Designing a minibinder against a Bacilli acetyltransferase

The chemical problem at this site is an exposed strand edge. Near its N-terminus, the target, an acetyltransferase from Bacilli, offers backbone hydrogen-bonding groups amid hydrophobic, amide and acidic side chains. A binder must repay the cost of stripping water from the polar groups while fitting around the greasy ones. All structures and binding effects here are computed, and none is measured.

Target sequence: MDYVINNLLPSHEALQELYLSVGWHIYVARNKNMQLLLKNAYTYVTAWHDEQLIGLCRVISDGLTIAYIQDILIRPEFQNKGLGSHLIKDISQQLEGMRQIVLITDATSETIAFYKANQLKVLDE

Starting binder sequence: SLPERILRAERERFAALKAAARERGEGLIVTVFLRDDDDGNPILDIEFRVGDRSRKLTIPAEDFLDDESGDRAMAEILPWVRQ

Here is the predicted structure of the unmutated complex.
Amino acid sequence: MDYVINNLLPSHEALQELYLSVGWHIYVARNKNMQLLLKNAYTYVTAWHDEQLIGLCRVISDGLTIAYIQDILIRPEFQNKGLGSHLIKDISQQLEGMRQIVLITDATSETIAFYKANQLKVLDE
Amino acid sequence: SLPERILRAERERFAALKAAARERGEGLIVTVFLRDDDDGNPILDIEFRVGDRSRKLTIPAEDFLDDESGDRAMAEILPWVRQ
Repeated sequence: MDYVINNLLPSHEALQELYLSVGWHIYVARNKNMQLLLKNAYTYVTAWHDEQLIGLCRVISDGLTIAYIQDILIRPEFQNKGLGSHLIKDISQQLEGMRQIVLITDATSETIAFYKANQLKVLDE
Repeated sequence: SLPERILRAERERFAALKAAARERGEGLIVTVFLRDDDDGNPILDIEFRVGDRSRKLTIPAEDFLDDESGDRAMAEILPWVRQ
């Protein structure tokens, strides 16, 4: 599978499509400008296939001690193909030097093991 | 805007590299990071991945967007993709 990961800001419409694809309708209904989620983030990465936004990871941080990996979204048809791990690895490299990196995600044995191996603290809801 | 121009240029710049990776039975994975250099000029840090191999390229955003210099830069990467 081929894809491009970049730090370029997607359009409002591309972000709406991505969030709706994973069932996060409330984010779309509540936010009239989805780009603010990324503009106000400490950092983010986006993933693209054939010019379609297929994935996103965004971070909230003070830039000094702790970072929260707030959203990891991947279009359903691109899930379980290593893209999620790649997004987290790229983000973790950008956060080198942070004392604590926290991720909020659905907890599974494989997911938790991967994040612990990358020095991430897992919080689930 | 500059991010939009870069996104559009990525398709043209990576097309031959993507095709070459597919000829080897591989996918092409590219990371493109836009930043400013010390003088405030926009530059791209690019990493190409084919299988377990990777190759880096740092290029001014202007050069990536320019057809002649952009194509020349990709022509330097293409043999590496085919190896």

The 83-residue binder pairs its first strand with target Tyr3 to Asn7 and lays its first helix alongside. Each design is made from and compared with the baseline, the best design so far. Substituted residues always belong to the binder, and the partners they contact belong to the target.

1. Tyrosine goes in place of strand residue Ile29, which rests on target Tyr3, and histidine in place of Leu34, which touches Leu8 and makes a backbone hydrogen bond to Asn7. Which label fits the prediction: beneficial, detrimental or neutral? Result: Detrimental, so the start remains the baseline. Both residues keep their contacts, Tyr29 adding target His86 and His34 leaning on Asn7. However, binder Val30 loses its backbone bond to Tyr3 and binder Lys18 its salt bridge to Asp50, which may outweigh those gains.

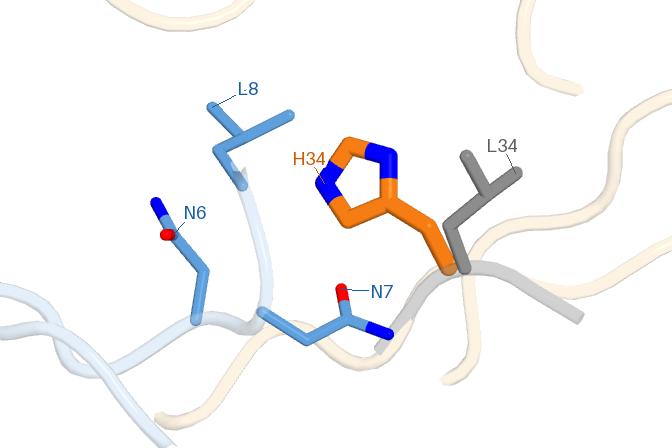
Histidine in place of Leu34 near target Asn6, Asn7 and Leu8, with the old side chain gray, the new one orange and target residues blue. Each close-up shows one of several predicted models, with close polar atoms joined by dashes; the description keeps to bonds found in a majority of the models.

2. Serine goes in place of Gly27, a loop residue that grazes target Met1 and Asp2. Can this be ordered without fear of losing binding? Result: Yes, binding is predicted to improve, and this becomes the baseline. Ser27 lies against Met1 and hydrogen-bonds to its backbone. A small polar side chain probably helps fasten the target's terminus where glycine offered little.

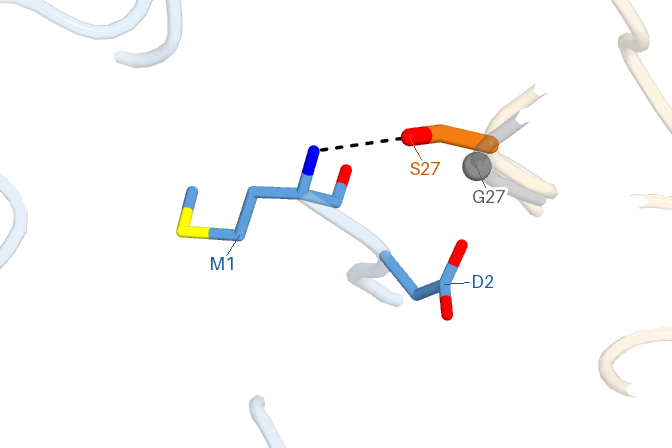
Serine in place of Gly27, with target Met1 and Asp2.

3. Isoleucine goes in place of both helix residue Arg22, now only brushing target Asp2, and strand residue Thr31, which skims Ile5 and His86. Does this tend to improve or spoil binding? Result: It is predicted to spoil it badly, and the baseline stands. No reliable bound arrangement emerges. Removing a positive charge near an acid could hurt, as could enlarging a side chain on the pairing strand, but the effects cannot be separated.

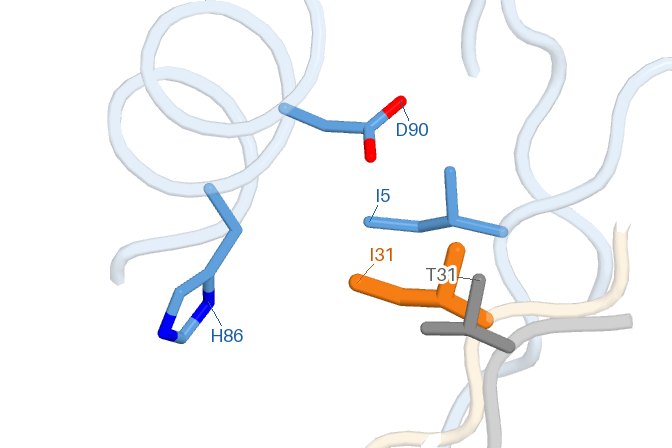
Isoleucine in place of Thr31, with target Ile5, His86 and Asp90.

4. Tyrosine goes in place of helix residue Arg8, marginally touching target Glu51, and glutamate in place of Leu34, the partner of Asn7 and Leu8. Is the predicted effect beneficial, detrimental or neutral? Result: Strongly detrimental, and neither is kept. Tyr8 settles against Glu51 and Glu34 retains the backbone bond, but target Leu8 loses contact with both position 34 and binder Pro3. Uncovering that hydrophobic side chain is a plausible cost.

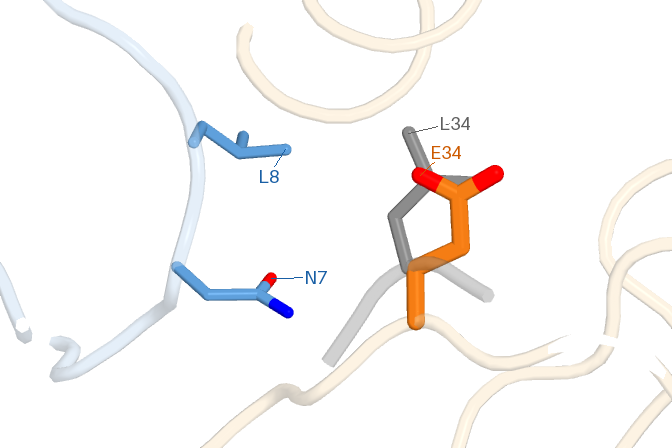
Glutamate in place of Leu34, with target Asn7 and Leu8.

5. Is valine in place of Ile29, which rests on target Tyr3, safe to order? Result: Yes, predicted binding holds about steady, though the baseline keeps isoleucine. Val29 still meets Tyr3. Both side chains branch at the beta carbon, a shape that suits strands, and isoleucine's extra carbon appears dispensable.

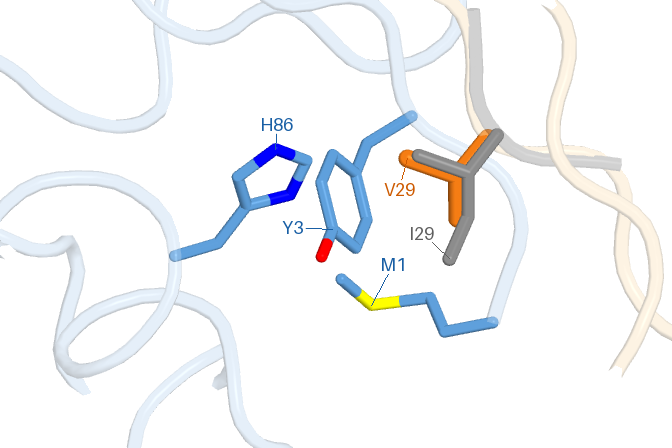
Valine in place of Ile29, with target Met1, Tyr3 and His86.

6. Valine goes in place of helix residue Glu10, now loosely beside target Val4, Asn6 and Leu8. Asparagine goes in place of both Arg22, near Asp2, and Ser27, bonded to Met1. Do these help or harm binding? Result: They are predicted to harm it greatly, and all are dropped. Val10 meets Val4, Asn22 hydrogen-bonds to Asp2, and Asn27 preserves the Met1 contacts. Binder Phe14 loses Val4, however, and that or the missing positive charge may matter.

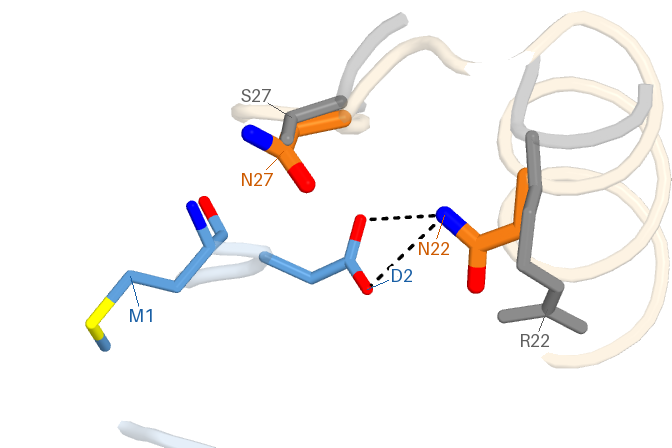
Asparagine in place of Ser27 and Arg22, with target Met1 and Asp2.

7. Arginine goes in place of helix residue Lys18, which touches target Asp2 and forms a salt bridge with Asp50, and glutamate in place of Arg22, near Asp2. Beneficial, detrimental or neutral? Result: Strongly detrimental in the prediction, leaving the baseline unchanged. Arg18 bridges to Asp2 and bonds to the Tyr3 backbone, while Glu22 finds no lasting partner. On the binder strand, Leu28 loses its bond to Asp2 and Val30 its contact with Val4. Adding an acid near an acidic patch is a likely liability.

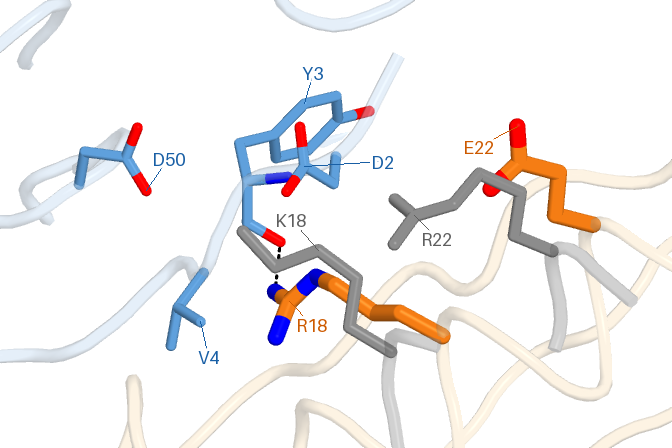
Arginine in place of Lys18 and glutamate in place of Arg22, with target Asp2, Tyr3, Val4 and Asp50.

8. Tryptophan goes in place of Pro3, which meets target Leu8 from the first helix, methionine in place of Ser27, bonded to Met1, and asparagine in place of Arg49, which grazes His86 from the second strand. Can these be ordered without worry? Result: No, predicted binding drops sharply, and the baseline stays. The complex cannot be modelled with confidence. Tryptophan may crowd Leu8, and methionine lacks serine's hydroxyl, but no single cause is established.

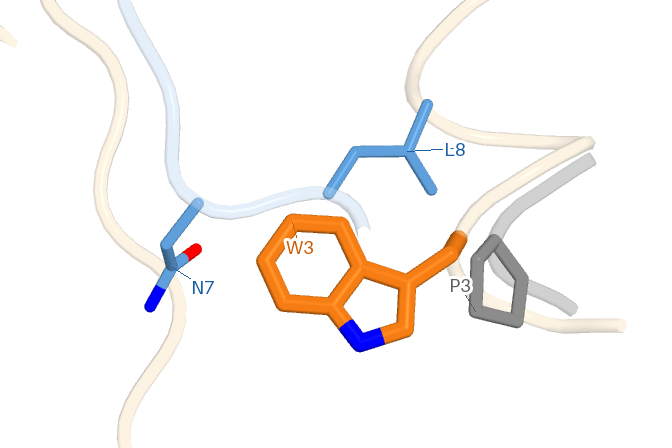
Tryptophan in place of Pro3, with target Asn7 and Leu8.

9. Glutamine goes in place of Glu10, loosely beside target Val4, Asn6 and Leu8. Lysine goes in place of helix residue Ala15 and phenylalanine in place of second-strand Ile46, neither of which has a regular target partner. Is binding likely to improve or suffer? Result: It is predicted to suffer, so none is kept. Gln10 only brushes Val4 and Asn6, and the others remain out of contact. The contacts do not explain the decline.

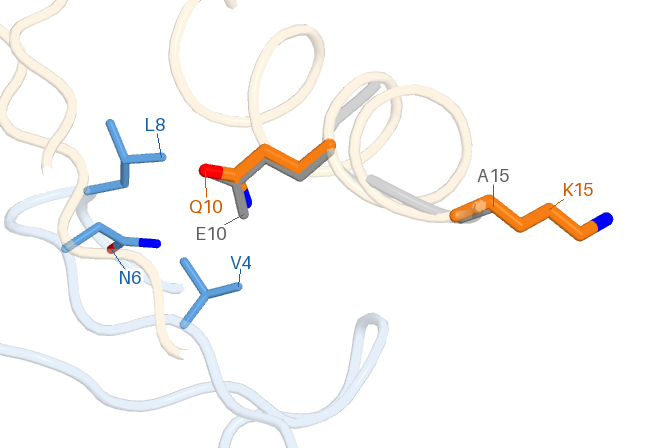
Glutamine in place of Glu10 and lysine in place of Ala15, with target Val4, Asn6 and Leu8.

10. Isoleucine goes in place of helix residue Leu7, which nestles against target Leu8 and Trp48, tyrosine in place of strand residue Leu28, backbone-bonded to Asp2, and phenylalanine in place of Arg49, near His86. Which label applies: beneficial, detrimental or neutral? Result: Strongly detrimental by prediction, and the baseline holds. No dependable docking is found. Beta branching suits a helix poorly and might disturb the fit at position 7, though either new ring could also be responsible.

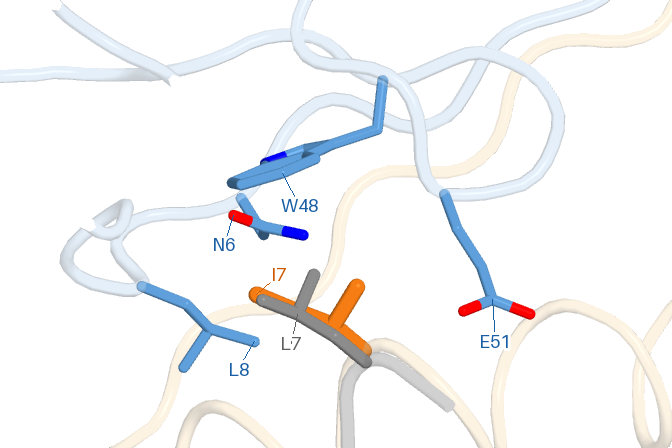
Isoleucine in place of Leu7, with target Asn6, Leu8, Trp48 and Glu51.

11. Glutamine goes in place of Glu10, near target Val4, Asn6 and Leu8, arginine in place of Lys18, the partner of Asp2 and Asp50, and lysine in place of strand residue Phe33, which lies against Asn7. Can these be ordered without risking binding? Result: Yes, binding is expected to improve, and all enter the baseline. Gln10 touches Val4 and hydrogen-bonds to Asn6. Arg18 stays against Asp2 without the Asp50 bridge. Lys33 keeps Asn7 and forms a salt bridge with Asp90 on a target helix. That bridge is an appealing explanation, since Gln10 and Arg18 each appeared in a poorer design, but this combination cannot assign credit.

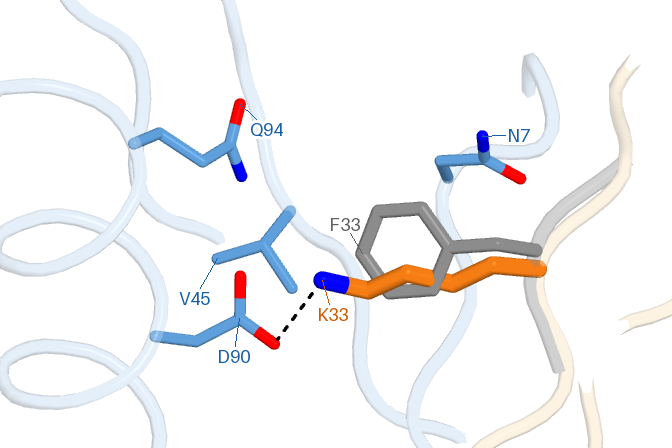
Lysine in place of Phe33, with target Asn7, Val45, Asp90 and Gln94.

12. Tryptophan goes in place of strand residue Val32, which touches target Val4 and makes backbone bonds with Ile5 and Asn6. Does it tend to improve or spoil binding? Result: It is predicted to spoil it severely, so valine stays. The binder no longer has a credible placement. The large indole ring probably cannot fit where the strands must approach closely enough to pair.

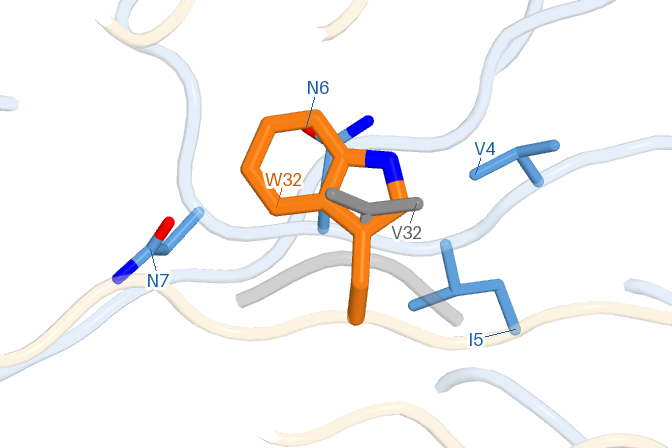
Tryptophan in place of Val32, with target Val4, Ile5, Asn6 and Asn7.

13. Aspartate goes in place of Pro3, against target Leu8, and valine in place of Gly70, a third-helix residue with no consistent target contact. Is the prediction beneficial, detrimental or neutral? Result: Beneficial, and both join the baseline. Asp3 keeps Leu8 and adds a hydrogen bond to the backbone of Leu9, while Val70 stays out of contact. The new bond may anchor the helix tip, although valine could contribute through the binder's own fold.

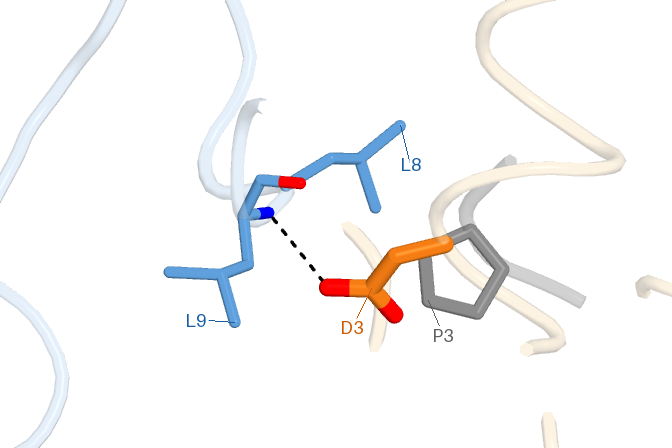
Aspartate in place of Pro3, with target Leu8 and Leu9.

14. Can leucine in place of Ile29, the neighbor of target Tyr3, be ordered without losing binding? Result: No, predicted binding drops, and isoleucine stays. Leu29 still touches Tyr3, but binder Leu28 loses its backbone pairing with that residue. Since valine is tolerated, beta branching may hold this strand in shape better than hydrophobicity alone.

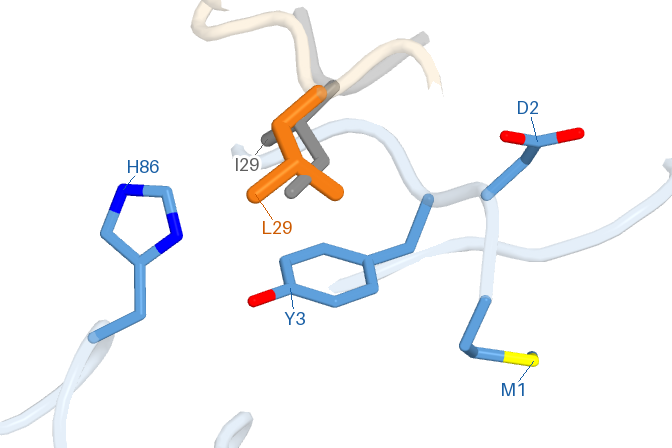
Leucine in place of Ile29, with target Met1, Asp2, Tyr3 and His86.

15. Lysine goes in place of Arg18, against target Asp2, glycine in place of Arg22, now salt-bridged to Asp2, and tyrosine in place of strand residue Val30, which pairs with Tyr3 and Ile5 and touches Val4. Will binding gain or lose? Result: It is predicted to lose heavily, and the baseline remains. Lys18 bridges to Asp2 and Asp50, and Tyr30 keeps valine's contacts. Gly22 offers no contact, however, and binder Leu28 unpairs from Tyr3. A more flexible helix or a crowded strand could be the cause.

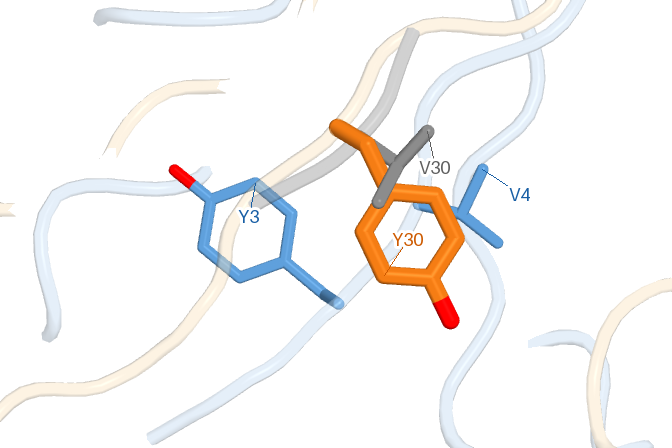
Tyrosine in place of Val30, with target Tyr3 and Val4.

16. Tyrosine goes in place of both Ile29, against target Tyr3, and Leu34, beside Asn7 and Leu8. Beneficial, detrimental or neutral? Result: Strongly detrimental as modelled, and neither is retained. Tyr29 keeps Tyr3 and Tyr34 keeps the Asn7 bond, but Tyr34 misses Leu8. Binder Leu28 unpairs from Tyr3 and Ser27 no longer lies against Met1. The rings seem to loosen both ends of the strand.

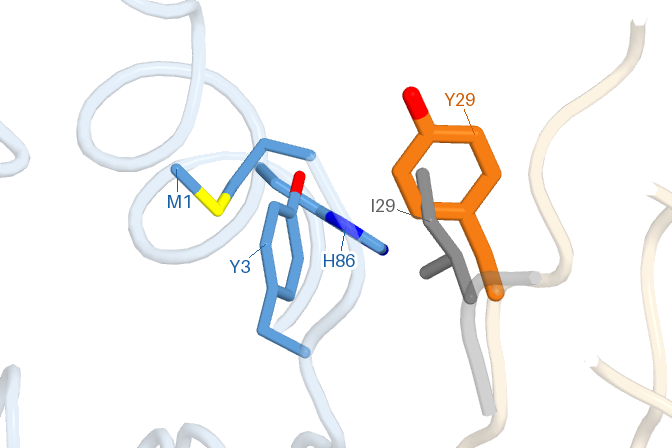
Tyrosine in place of Ile29, with target Met1, Tyr3 and His86.

17. Leucine goes in place of Lys33, which lies along target Asn6 and Asn7 and bridges to Asp90. Is it safe to order? Result: No, binding is expected to fall, so lysine stays. Leu33 retains only Asn7, and binder Thr31 loses Ile5. This lone substitution supports the idea that lysine's reach and charge contribute to the gain in design 11.

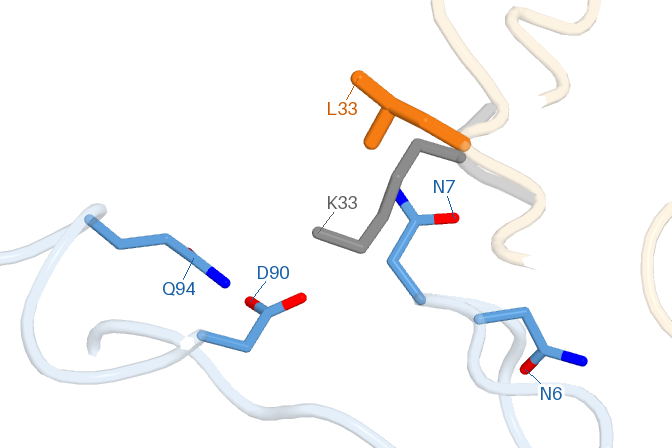
Leucine in place of Lys33, with target Asn6, Asn7, Asp90 and Gln94.

18. Methionine goes in place of Asp3, the partner of target Leu8 and Leu9, and asparagine in place of Lys33, bridged to Asp90. Do they tend to improve or spoil binding? Result: They are predicted to spoil it badly, and both are dropped. The modelled placement becomes unreliable. Removing polar anchors from both helix and strand may explain this, though their shares are unknown.

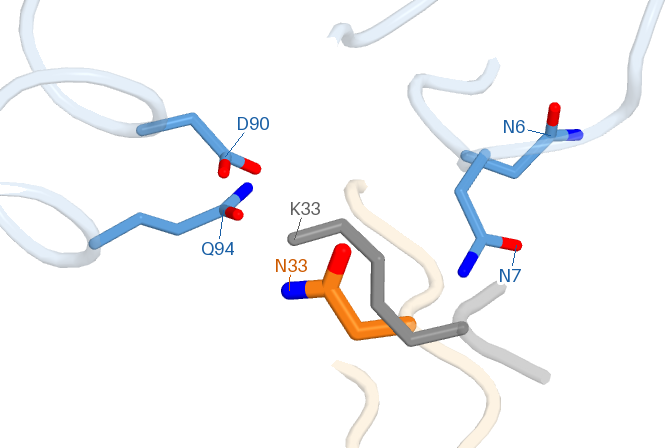
Asparagine in place of Lys33, with target Asn6, Asn7, Asp90 and Gln94.

19. Leucine goes in place of Arg49, which grazes target His86. Is the predicted effect beneficial, detrimental or neutral? Result: Neutral, and the baseline keeps arginine. Leu49 touches His86 just as lightly. The position seems peripheral, hinting that the other substitutions matter more in designs 8 and 10.

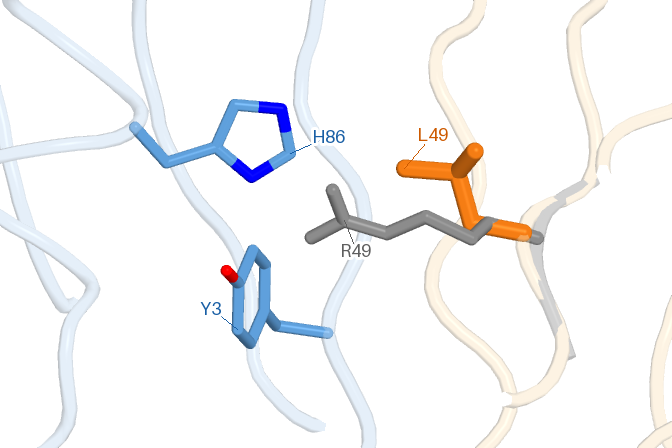
Leucine in place of Arg49, with target Tyr3 and His86.

The best overall is design 13, which carries Asp3, Gln10, Arg18, Ser27, Lys33 and Val70. It has a confidently modelled interface and is predicted to bind far better than the start.

Final binder sequence: SLDERILRAQRERFAALRAAARERGESLIVTVKLRDDDDGNPILDIEFRVGDRSRKLTIPAEDFLDDESVDRAMAEILPWVRQ

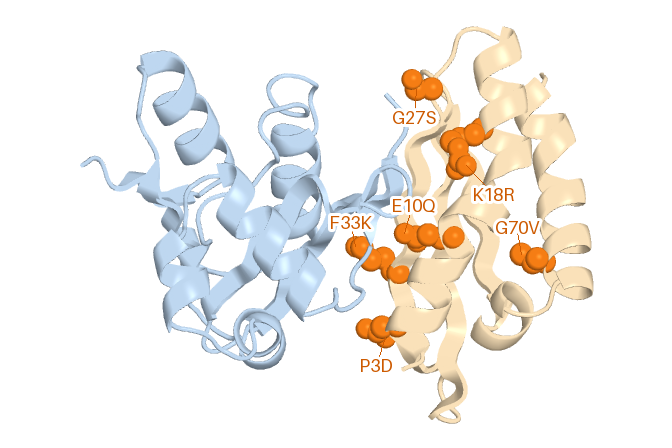
The final complex, with the target pale blue, the binder pale orange and side chains that differ from the start shown as orange spheres.

For this target, the predictions favor an intact strand pairing between binder positions 28 to 34 and target Asp2 to Asn7. They favor beta-branched isoleucine or valine at 29 and compact valine at 32. Binder Val30 and Phe14 cover target Val4, while binder Leu7 and Leu34 cover Leu8, with Leu7 also reaching Trp48.

Around that core, the predictions favor well-placed polar groups: serine at 27 for the target's Met1 backbone and lysine at 33 for Asp90. Aspartate at 3 for the Leu9 backbone and glutamine at 10 for Asn6 are supported only in combinations. Binder arginines 11, 18 and 22 face the target's acidic Asp2, Asp50 and Glu51.

The predictions disfavor tryptophan at 32 and leucine at 29 or 33. Every design that replaces Arg22 or Leu34, or puts an aromatic ring at 28 to 30, also fares worse, although each carries other substitutions. Added side-chain contacts appear to be a poor trade when the strand pairing frays.